# A minibinder against a Neptunomonas glyoxalase

Target, a Neptunomonas glyoxalase or one domain of it: MSKKVSPIPRGYRTVTPVIVVRGIQDAVEFYRGCFGAEPSQQVLSPDGLTVVAATLKIGNSFVRVMEESLENKILSPSALGGAAASLHLYINDIDTFWQQALDCGARPITALQDTYWGERHGIVVDPFGHHWSMASKIENLSKDELASRAKEAFAC

Starting binder, 87 residues: GREMTFEELRELRKRNREAYREALAREVTFEDLDEEFEEIRRQYQSGELSLEEYRELYAFLVDMAVDYWKLAKKYGLGRNGRPLRRR

In silico complex, binder last:
């Protein structure tokens, strides 16, 4: 009858991000259409009429999205006037993913570029105010190579 | 570029959401939005805006960015340096 309960659900990692938005249904649609997110679960309000949380799969990872609730002190970037954290994505075809994010209305705050640490990297802010740092690894660097490049990059 | 300032759009939004959305689609580009986020950031960094003033303007721009994304999807338009609605 009842199934065995796993404290960490299959496919989840111990650290699983939760982000807060104003307008969760619009946000889920944005992440689905623009970040290739796969919605998997929704949590409804007690009266069953509104969505208050959703789970998205992006690549091999889960992200939870929650509707802001001022009375429960669950605040979005709209309520805070900013966001303190970035979510970092490793992407196979980062140039295509980056251009799609921009086409959908994400704002670049760090332009997509090759870095001294061997990644192609950029940062956007989505329309809901969350920061997404994105990278694709393009070089395998030894610790010595990385240290040498870091010294050159900061030499002035 | 825009004929309406972001302050005027903010006031229009309070009075008439439909007129606000029409003006937003007609007057604002993605680049205008990007520039305004940067402008209020610069004003905060320079001391022209207090933290509270910056937070209020940032919150307004995030709400506008959501509205703008919904309009971009409605009109099938992306970044191209033009307002979402040309007519």
């Amino acid at each position: 009858m009842s199934k065995k309960v796993s404290p960490i659900p299959r496919g989840y990692r111990t650290v699983t991000p939760v982000i807060v938005v104003r307008g969760i249904q619009d946000a889920v649609e944005f992440y689905r259409g623009c970040f290739g997110a796969e919605p998997s679960q929704q949590v409804l309000s007690p009266d069953g009429l509104t969505v208050v949380a959703a789970t998205l799969k992006i690549g091999n990872s889960f992200v939870r999205v929650m509707e802001e609730s001022l009375e429960n002190k669950i605040l979005s970037p709209s309520a805070l006037g900013g966001a303190a954290a970035s979510l970092h994505l490793y992407i196979n075809d980062i140039d295509t993913f980056w251009q799609q994010a921009l086409d959908c209305g994400a704002r670049p705050i760090t332009a997509l570029q090759d870095t001294y640490w061997g990644e192609r990297h950029g940062i956007v802010v989505d329309p809901f105010g969350h920061h997404w740092s994105m990278a694709s690894k393009i070089e395998n660097l030894s610790k010595d190579e990385l240290a040498s490049r870091a010294k050159e990059a900061f030499a002035c | 570029g825009r004929e309406m300032t972001f302050e005027e759009l903010r006031e229009l939004r309070k009075r008439n959401r439909e007129a606000y959305r029409e003006a937003l689609a007609r007057e604002v580009t993605f680049e205008d939005l990007d520039e305004e986020f940067e402008e209020i950031r610069r004003q905060y960094q320079s001391g022209e805006l207090s933290l509270e003033e910056y937070r209020e303007l940032y919150a307004f721009l995030v709400d506008m960015a959501v509205d703008y994304w919904k309009l971009a999807k409605k009109y099938g338009l992306g970044r191209n340096g033009r307002p979402l609605r040309r007519r």

## The site

The binder lays helix 4 across the target's Pro127–Phe128 loop. Toward one end, this helix meets target Ser78 to Gly82; toward the other, a target helix carrying Asp26, Glu29 and Phe30. Binder helix 3 and the loop residue Arg79 address the target stretch from Leu102 to Arg107.

All structures and binding effects here are computed predictions rather than laboratory measurements. Each mutant carries swaps in the binder and is compared with the incumbent, the best design so far. Its swaps are kept only if it becomes the incumbent.

## Helix 4 and its flanks

Introducing p.Ala59Ser/p.Ala65Leu is predicted to lower binding. The two alanines rest against target Ser78 and Pro127, respectively, while the mutant cannot be placed reliably. Added polarity at 59 or bulk at 65 may disturb the close fit.

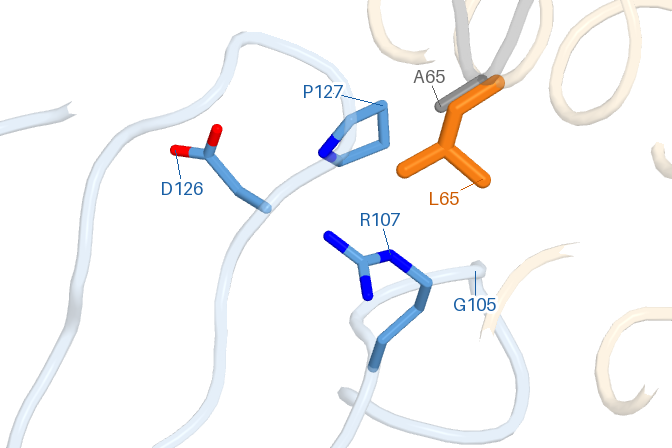
The p.Ala65Leu swap near target Pro127 and Arg107, with the old side chain gray, the new one orange and target residues blue. Here and below, any dashes link polar atoms that lie close in one sampled model; a bond that most other predictions lack is treated as absent in the text.

Under p.Phe30Asn/p.Arg55Tyr, predicted affinity moves sharply downward. Binder Phe30 covers target Gly105, and Arg55 hydrogen-bonds to the backbone of target Ala79 and Leu80. Asparagine offers less nonpolar surface and tyrosine fewer hydrogen-bond donors, but the mutant's pose is too uncertain to show which matters.

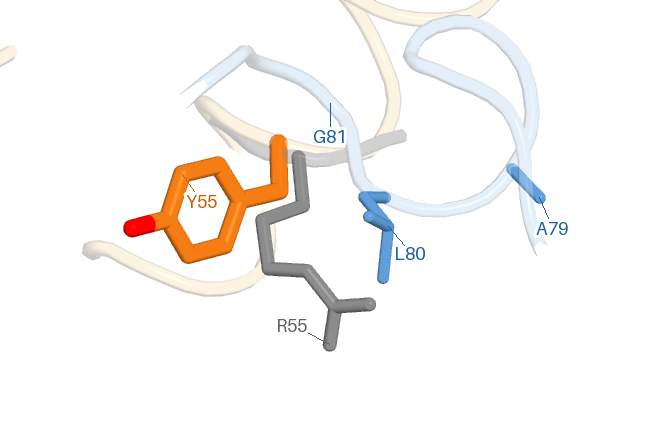
The p.Arg55Tyr swap beside target Ala79, Leu80 and Gly81.

In the p.Phe30Gln/p.Arg79Asp mutant, interaction with the target is expected to be disfavoured. No dependable pose emerges. Besides losing the ring at 30, it gives up Arg79, which hydrogen-bonds to the backbone of target Leu102 and Ala106. A short carboxylate cannot donate such bonds.

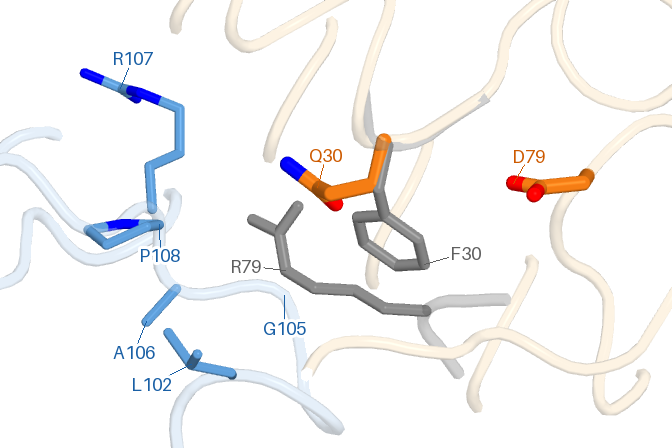
The p.Phe30Gln/p.Arg79Asp mutant overlaid on the earlier pose, near target Leu102, Gly105 and Ala106.

Incorporating p.Arg55Leu/p.Asp63His reduces modelled affinity. Leucine cannot make Arg55's hydrogen bonds, and histidine removes the charge that pairs Asp63 with target Arg22. Either loss could contribute, though the mutant's placement is unresolved.

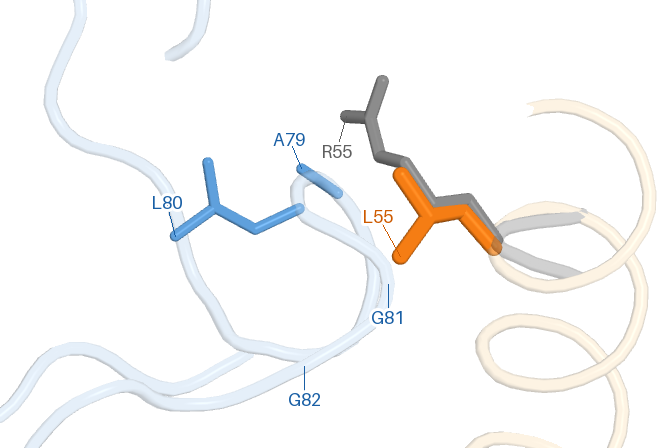
The p.Arg55Leu swap overlaid on the earlier pose, beside target Ala79 to Gly82.

## Helix 1 and the faces around target Gly105 and Asp26

The p.Lys14Arg mutant is a better predicted binder and becomes the incumbent. Position 14, in helix 1, keeps its positive charge and makes no lasting target contact with either side chain. Elsewhere, Val62 gains target Ser78 and Trp69 gains target Phe128, while Arg55 and Ala59 lose packing. These shifts do not clearly explain the gain.

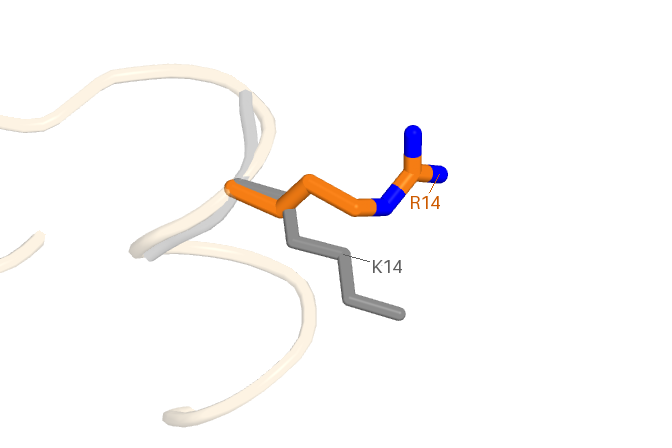
The p.Lys14Arg swap, with no target residue close enough to draw.

Introducing p.Phe30Ser/p.Lys70Tyr is predicted to lower binding greatly. Binder Phe30 lies on target Cys104 and Gly105, and Lys70 forms a salt bridge with target Asp26. Neither replacement holds a contact, and Arg79 loses its hydrogen bond to target Leu102. Separate patches weaken together, so neither swap can be singled out.

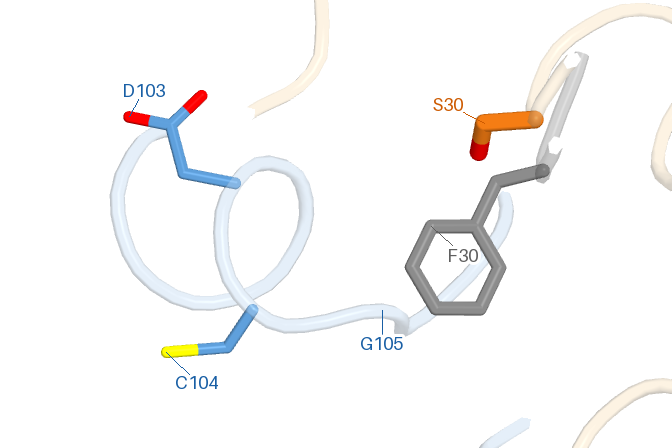
The p.Phe30Ser swap beside target Asp103, Cys104 and Gly105.

Under p.Trp69Phe, computed affinity falls steeply. Trp69, in helix 4, spans target Asp26, Glu29, Phe30, Pro127 and Phe128, whereas the mutant has no reliable pose. Aromatic character alone seems insufficient: this patch probably needs the breadth of an indole.

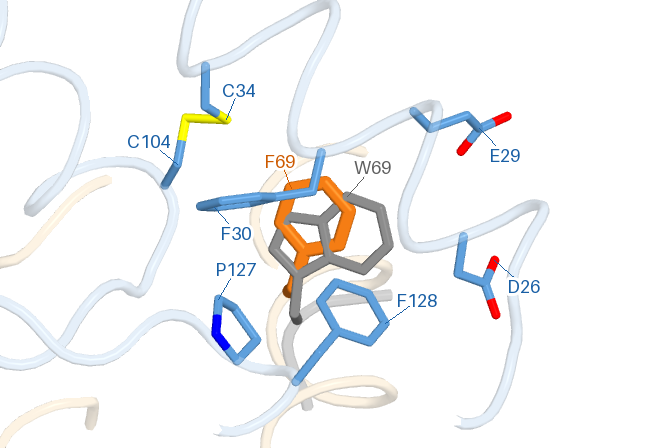
The p.Trp69Phe swap among target Asp26, Glu29, Phe30, Pro127 and Phe128.

## The middle of helix 4

With p.Thr29Ser/p.Val62Thr, the predicted interaction is favoured, and both swaps carry forward. Binder loop position 29 has no persistent target contact before or after. Val62 touches target Ser78, Phe128 and Gly129, while the similarly sized but more polar threonine keeps only Phe128. The contacts do not account for the improvement, which could come from either swap.

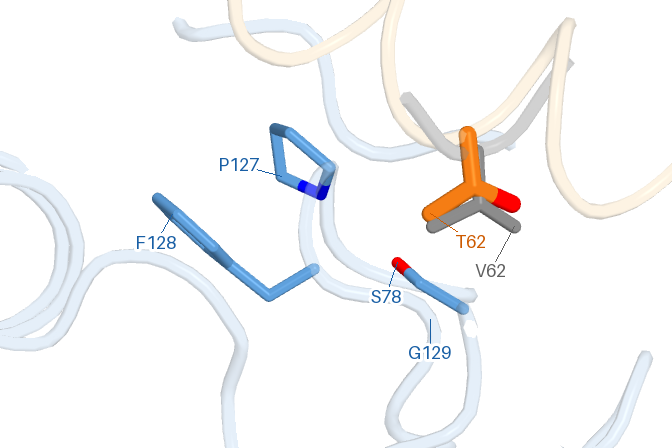
The p.Val62Thr swap near target Ser78, Phe128 and Gly129.

Incorporating p.Val66Leu is expected to reduce affinity. Valine sits against target Pro127 and Phe128; leucine keeps only Phe128. Binder Ala65 also leaves Pro127, and Thr62 leaves Phe128. The longer side chain may push the helix off this loop, a cost that new hydrogen bonds from Tyr58 and Trp69 apparently do not repay.

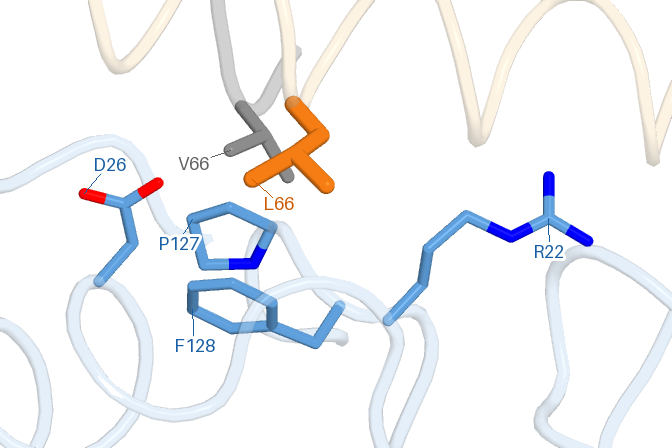
The p.Val66Leu swap beside target Pro127 and Phe128.

## Position 69 and the polar rim

The p.Trp69Leu/p.Arg79Val mutant is a worse predicted binder than the incumbent. Leu69 touches target Pro127 instead of the helix bearing Asp26, Glu29 and Phe30. Val79 meets target Asp103 but cannot replace arginine's hydrogen bonds to the backbone. Both shorter side chains plausibly cost something, despite a new salt bridge between binder Asp34 and target Arg107.

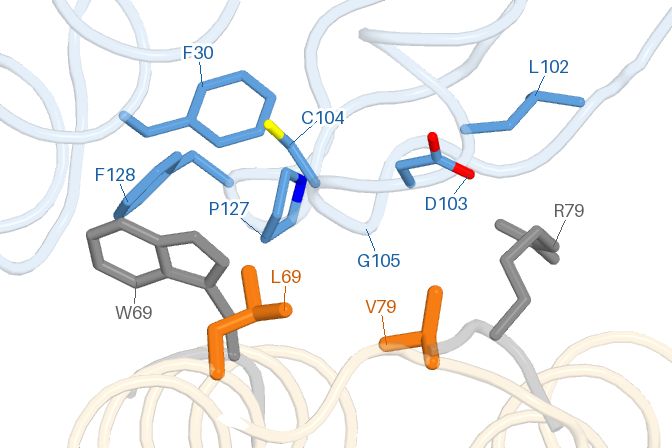
The p.Trp69Leu/p.Arg79Val swaps near target Phe30, Asp103 and Pro127.

Introducing p.Ala65Asp/p.Lys73Arg lowers predicted binding severely. The mutant settles into no trustworthy pose. Arginine could in principle preserve Lys73's salt bridge with target Glu29, whereas aspartate puts a charge where Ala65 nestles against target Pro127. That makes position 65 the likelier cause, although it is not tested alone.

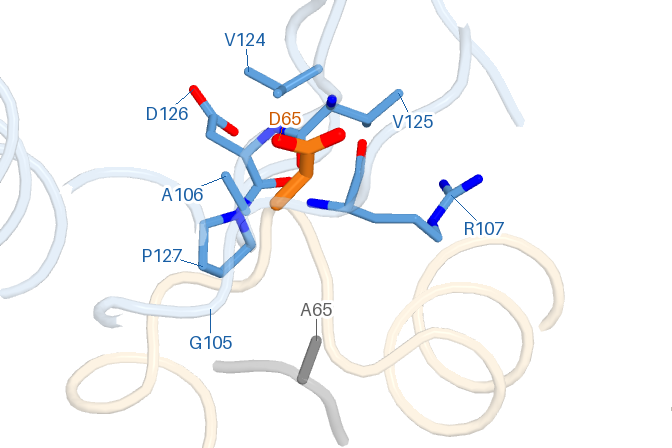
The p.Ala65Asp swap overlaid on the earlier pose, near target Arg107, Asp126 and Pro127.

Under p.Arg55Gly/p.Lys70Asn, modelled affinity moves far downward. The swaps remove the side chains that hydrogen-bond to target Leu80 and pair with target Asp26, and the mutant's position is indeterminate. Glycine may also loosen helix 4.

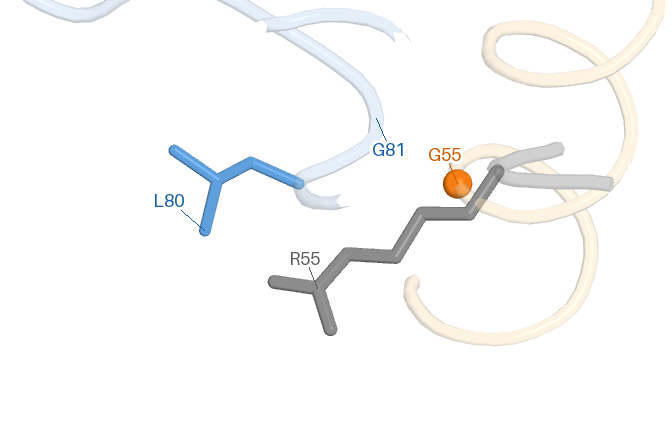
The p.Arg55Gly swap beside target Leu80 and Gly81.

In the p.Phe30Leu/p.Trp69His mutant, binding is predicted to be disfavoured. Leu30 keeps target Gly105 but trades Cys104 for Arg107. His69 retains target Phe30 and hydrogen-bonds to the backbone of target Cys104, yet releases Asp26 and Glu29. Arg79 also loses its bond to target Ala106. The smaller side chains seem to be incomplete substitutes for the original rings.

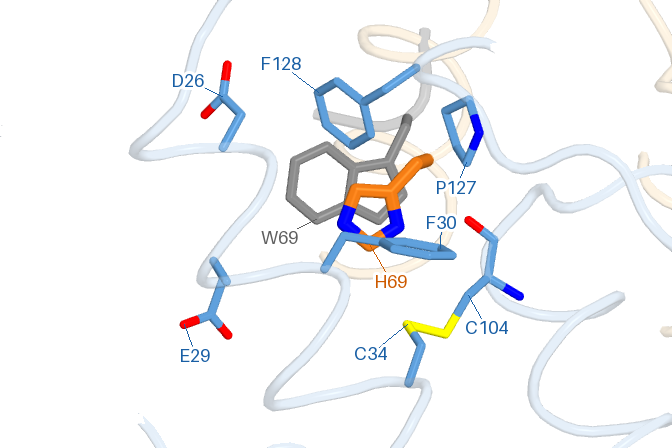
The p.Trp69His swap among target Asp26, Glu29, Phe30 and Cys104.

## Around target Ser78, Gly81 and Gly105

Incorporating p.Thr62Leu boosts predicted affinity, making this mutant the incumbent. Threonine touches only target Phe128, whereas leucine also reaches Pro77, Ser78 and Gly129. Binder Ala59 regains target Ser78, and Trp69 adds target Cys34 and Cys104. Fuller nonpolar packing appears to outweigh the loss of the salt bridge between binder Asp63 and target Arg22.

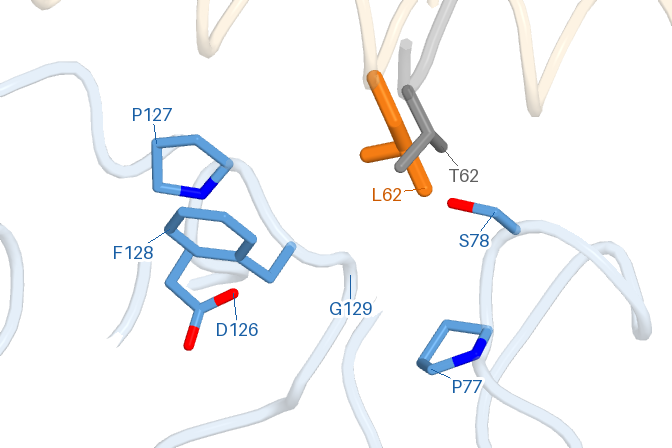
The p.Thr62Leu swap among target Pro77, Ser78, Phe128 and Gly129.

The p.Tyr54Trp/p.Leu84Val mutant is a better binder by prediction, and both swaps stay. Tyr54, in helix 4, only grazes target Gly81; tryptophan lies against it and hydrogen-bonds to its backbone, which glycine leaves accessible. Binder loop position 84 has no stable target contact in either form. Trp54 is therefore the likelier contributor, though its effect is not isolated.

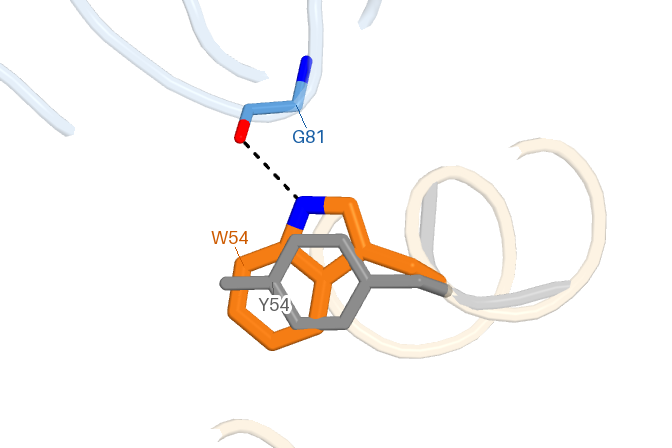
The p.Tyr54Trp swap beside target Gly81.

Introducing p.Phe30Ala is expected to lower binding. Alanine loses the ring's contacts with target Cys104 and Gly105, and binder Arg79 lets go of target Leu102 and Ala106. This single swap suggests that the ring both covers the target surface and helps keep the arginine engaged.

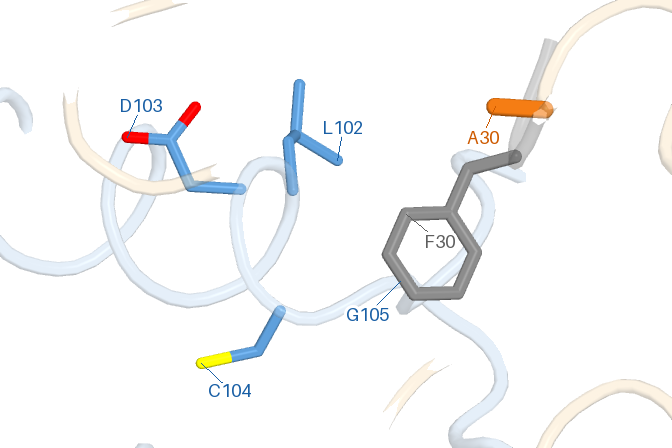
The p.Phe30Ala swap near target Leu102, Cys104 and Gly105.

Under p.Leu62Val, predicted affinity drops markedly. Valine keeps target Ser78 and Phe128 but misses Gly129, while binder Ala59 and Val66 lose packing. Asp63 recovers its salt bridge with target Arg22 and hydrogen-bonds to target Ser78, without rescuing the mutant. Since leucine outperforms both valine and threonine, reach probably matters more here than nonpolar character alone.

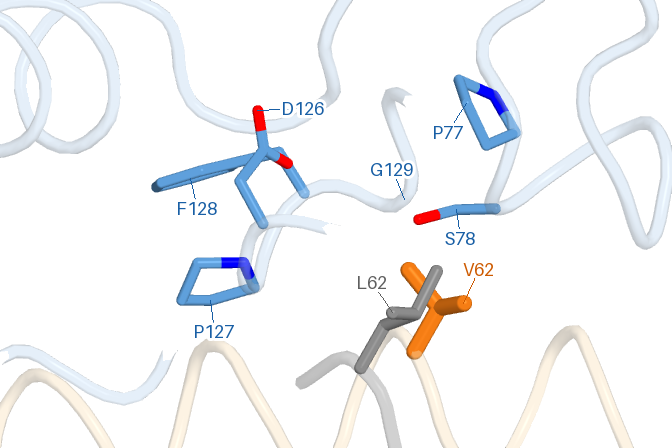
The p.Leu62Val swap among target Ser78, Phe128 and Gly129.

With p.Phe37Tyr/p.Leu62Val, the computed interaction is strongly disfavoured. Tyr37, in helix 3, lies against target Arg107 just as phenylalanine does, while Val62 retains only target Phe128. The valine alone suffices for a large predicted loss, so this mutant says little about the added hydroxyl.

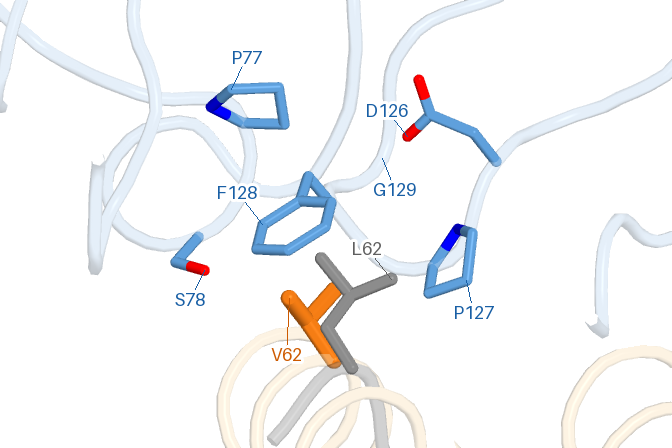
The p.Leu62Val swap of the double mutant, near target Ser78, Phe128 and Gly129.

## What the target wants

The best design carries p.Lys14Arg/p.Thr29Ser/p.Tyr54Trp/p.Val62Leu/p.Leu84Val. It is predicted to bind far better than the start, with a confidently modelled interface.

Final sequence: GREMTFEELRELRRRNREAYREALAREVSFEDLDEEFEEIRRQYQSGELSLEEWRELYAFLLDMAVDYWKLAKKYGLGRNGRPVRRR

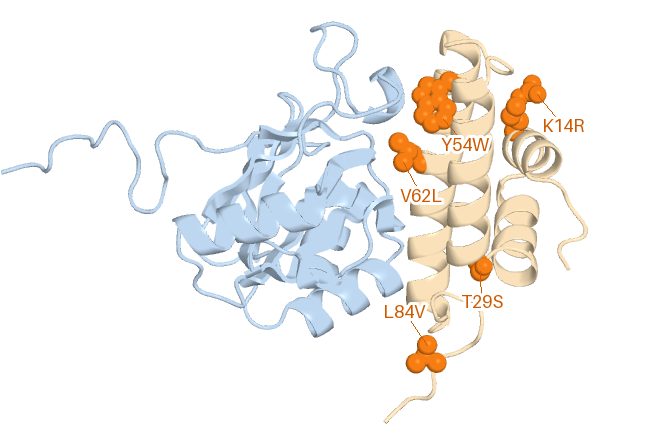
The final complex, with the target pale blue, the binder pale orange and side chains that differ from the start as orange spheres.

The predictions favour broad side chains at three binder positions, each supported by single swaps: Trp69 across the target's Asp26–Phe30 helix face, Phe30 over target Cys104 and Gly105, and Leu62 between target Ser78 and Phe128. Against target Pro127 they favour compact nonpolar residues, Val66 and, less certainly, Ala65.

Evidence for the rim comes from paired swaps. It supports Trp54 at target Gly81, Arg55 by target Leu80, Arg79 donating hydrogen bonds to the backbone of target Leu102 and Ala106, and Lys70 opposite target Asp26. Binder Lys73 pairs with target Glu29, and Asp34 and Phe37 flank target Arg107, but their individual worth is unsettled, as is that of Arg14, Ser29 and Val84.

On these predictions, avoid shrinking positions 30, 62 or 69, adding bulk or charge against target Pro127, and stripping the rim's long basic side chains. New polar contacts elsewhere do not appear to make up for lost central packing.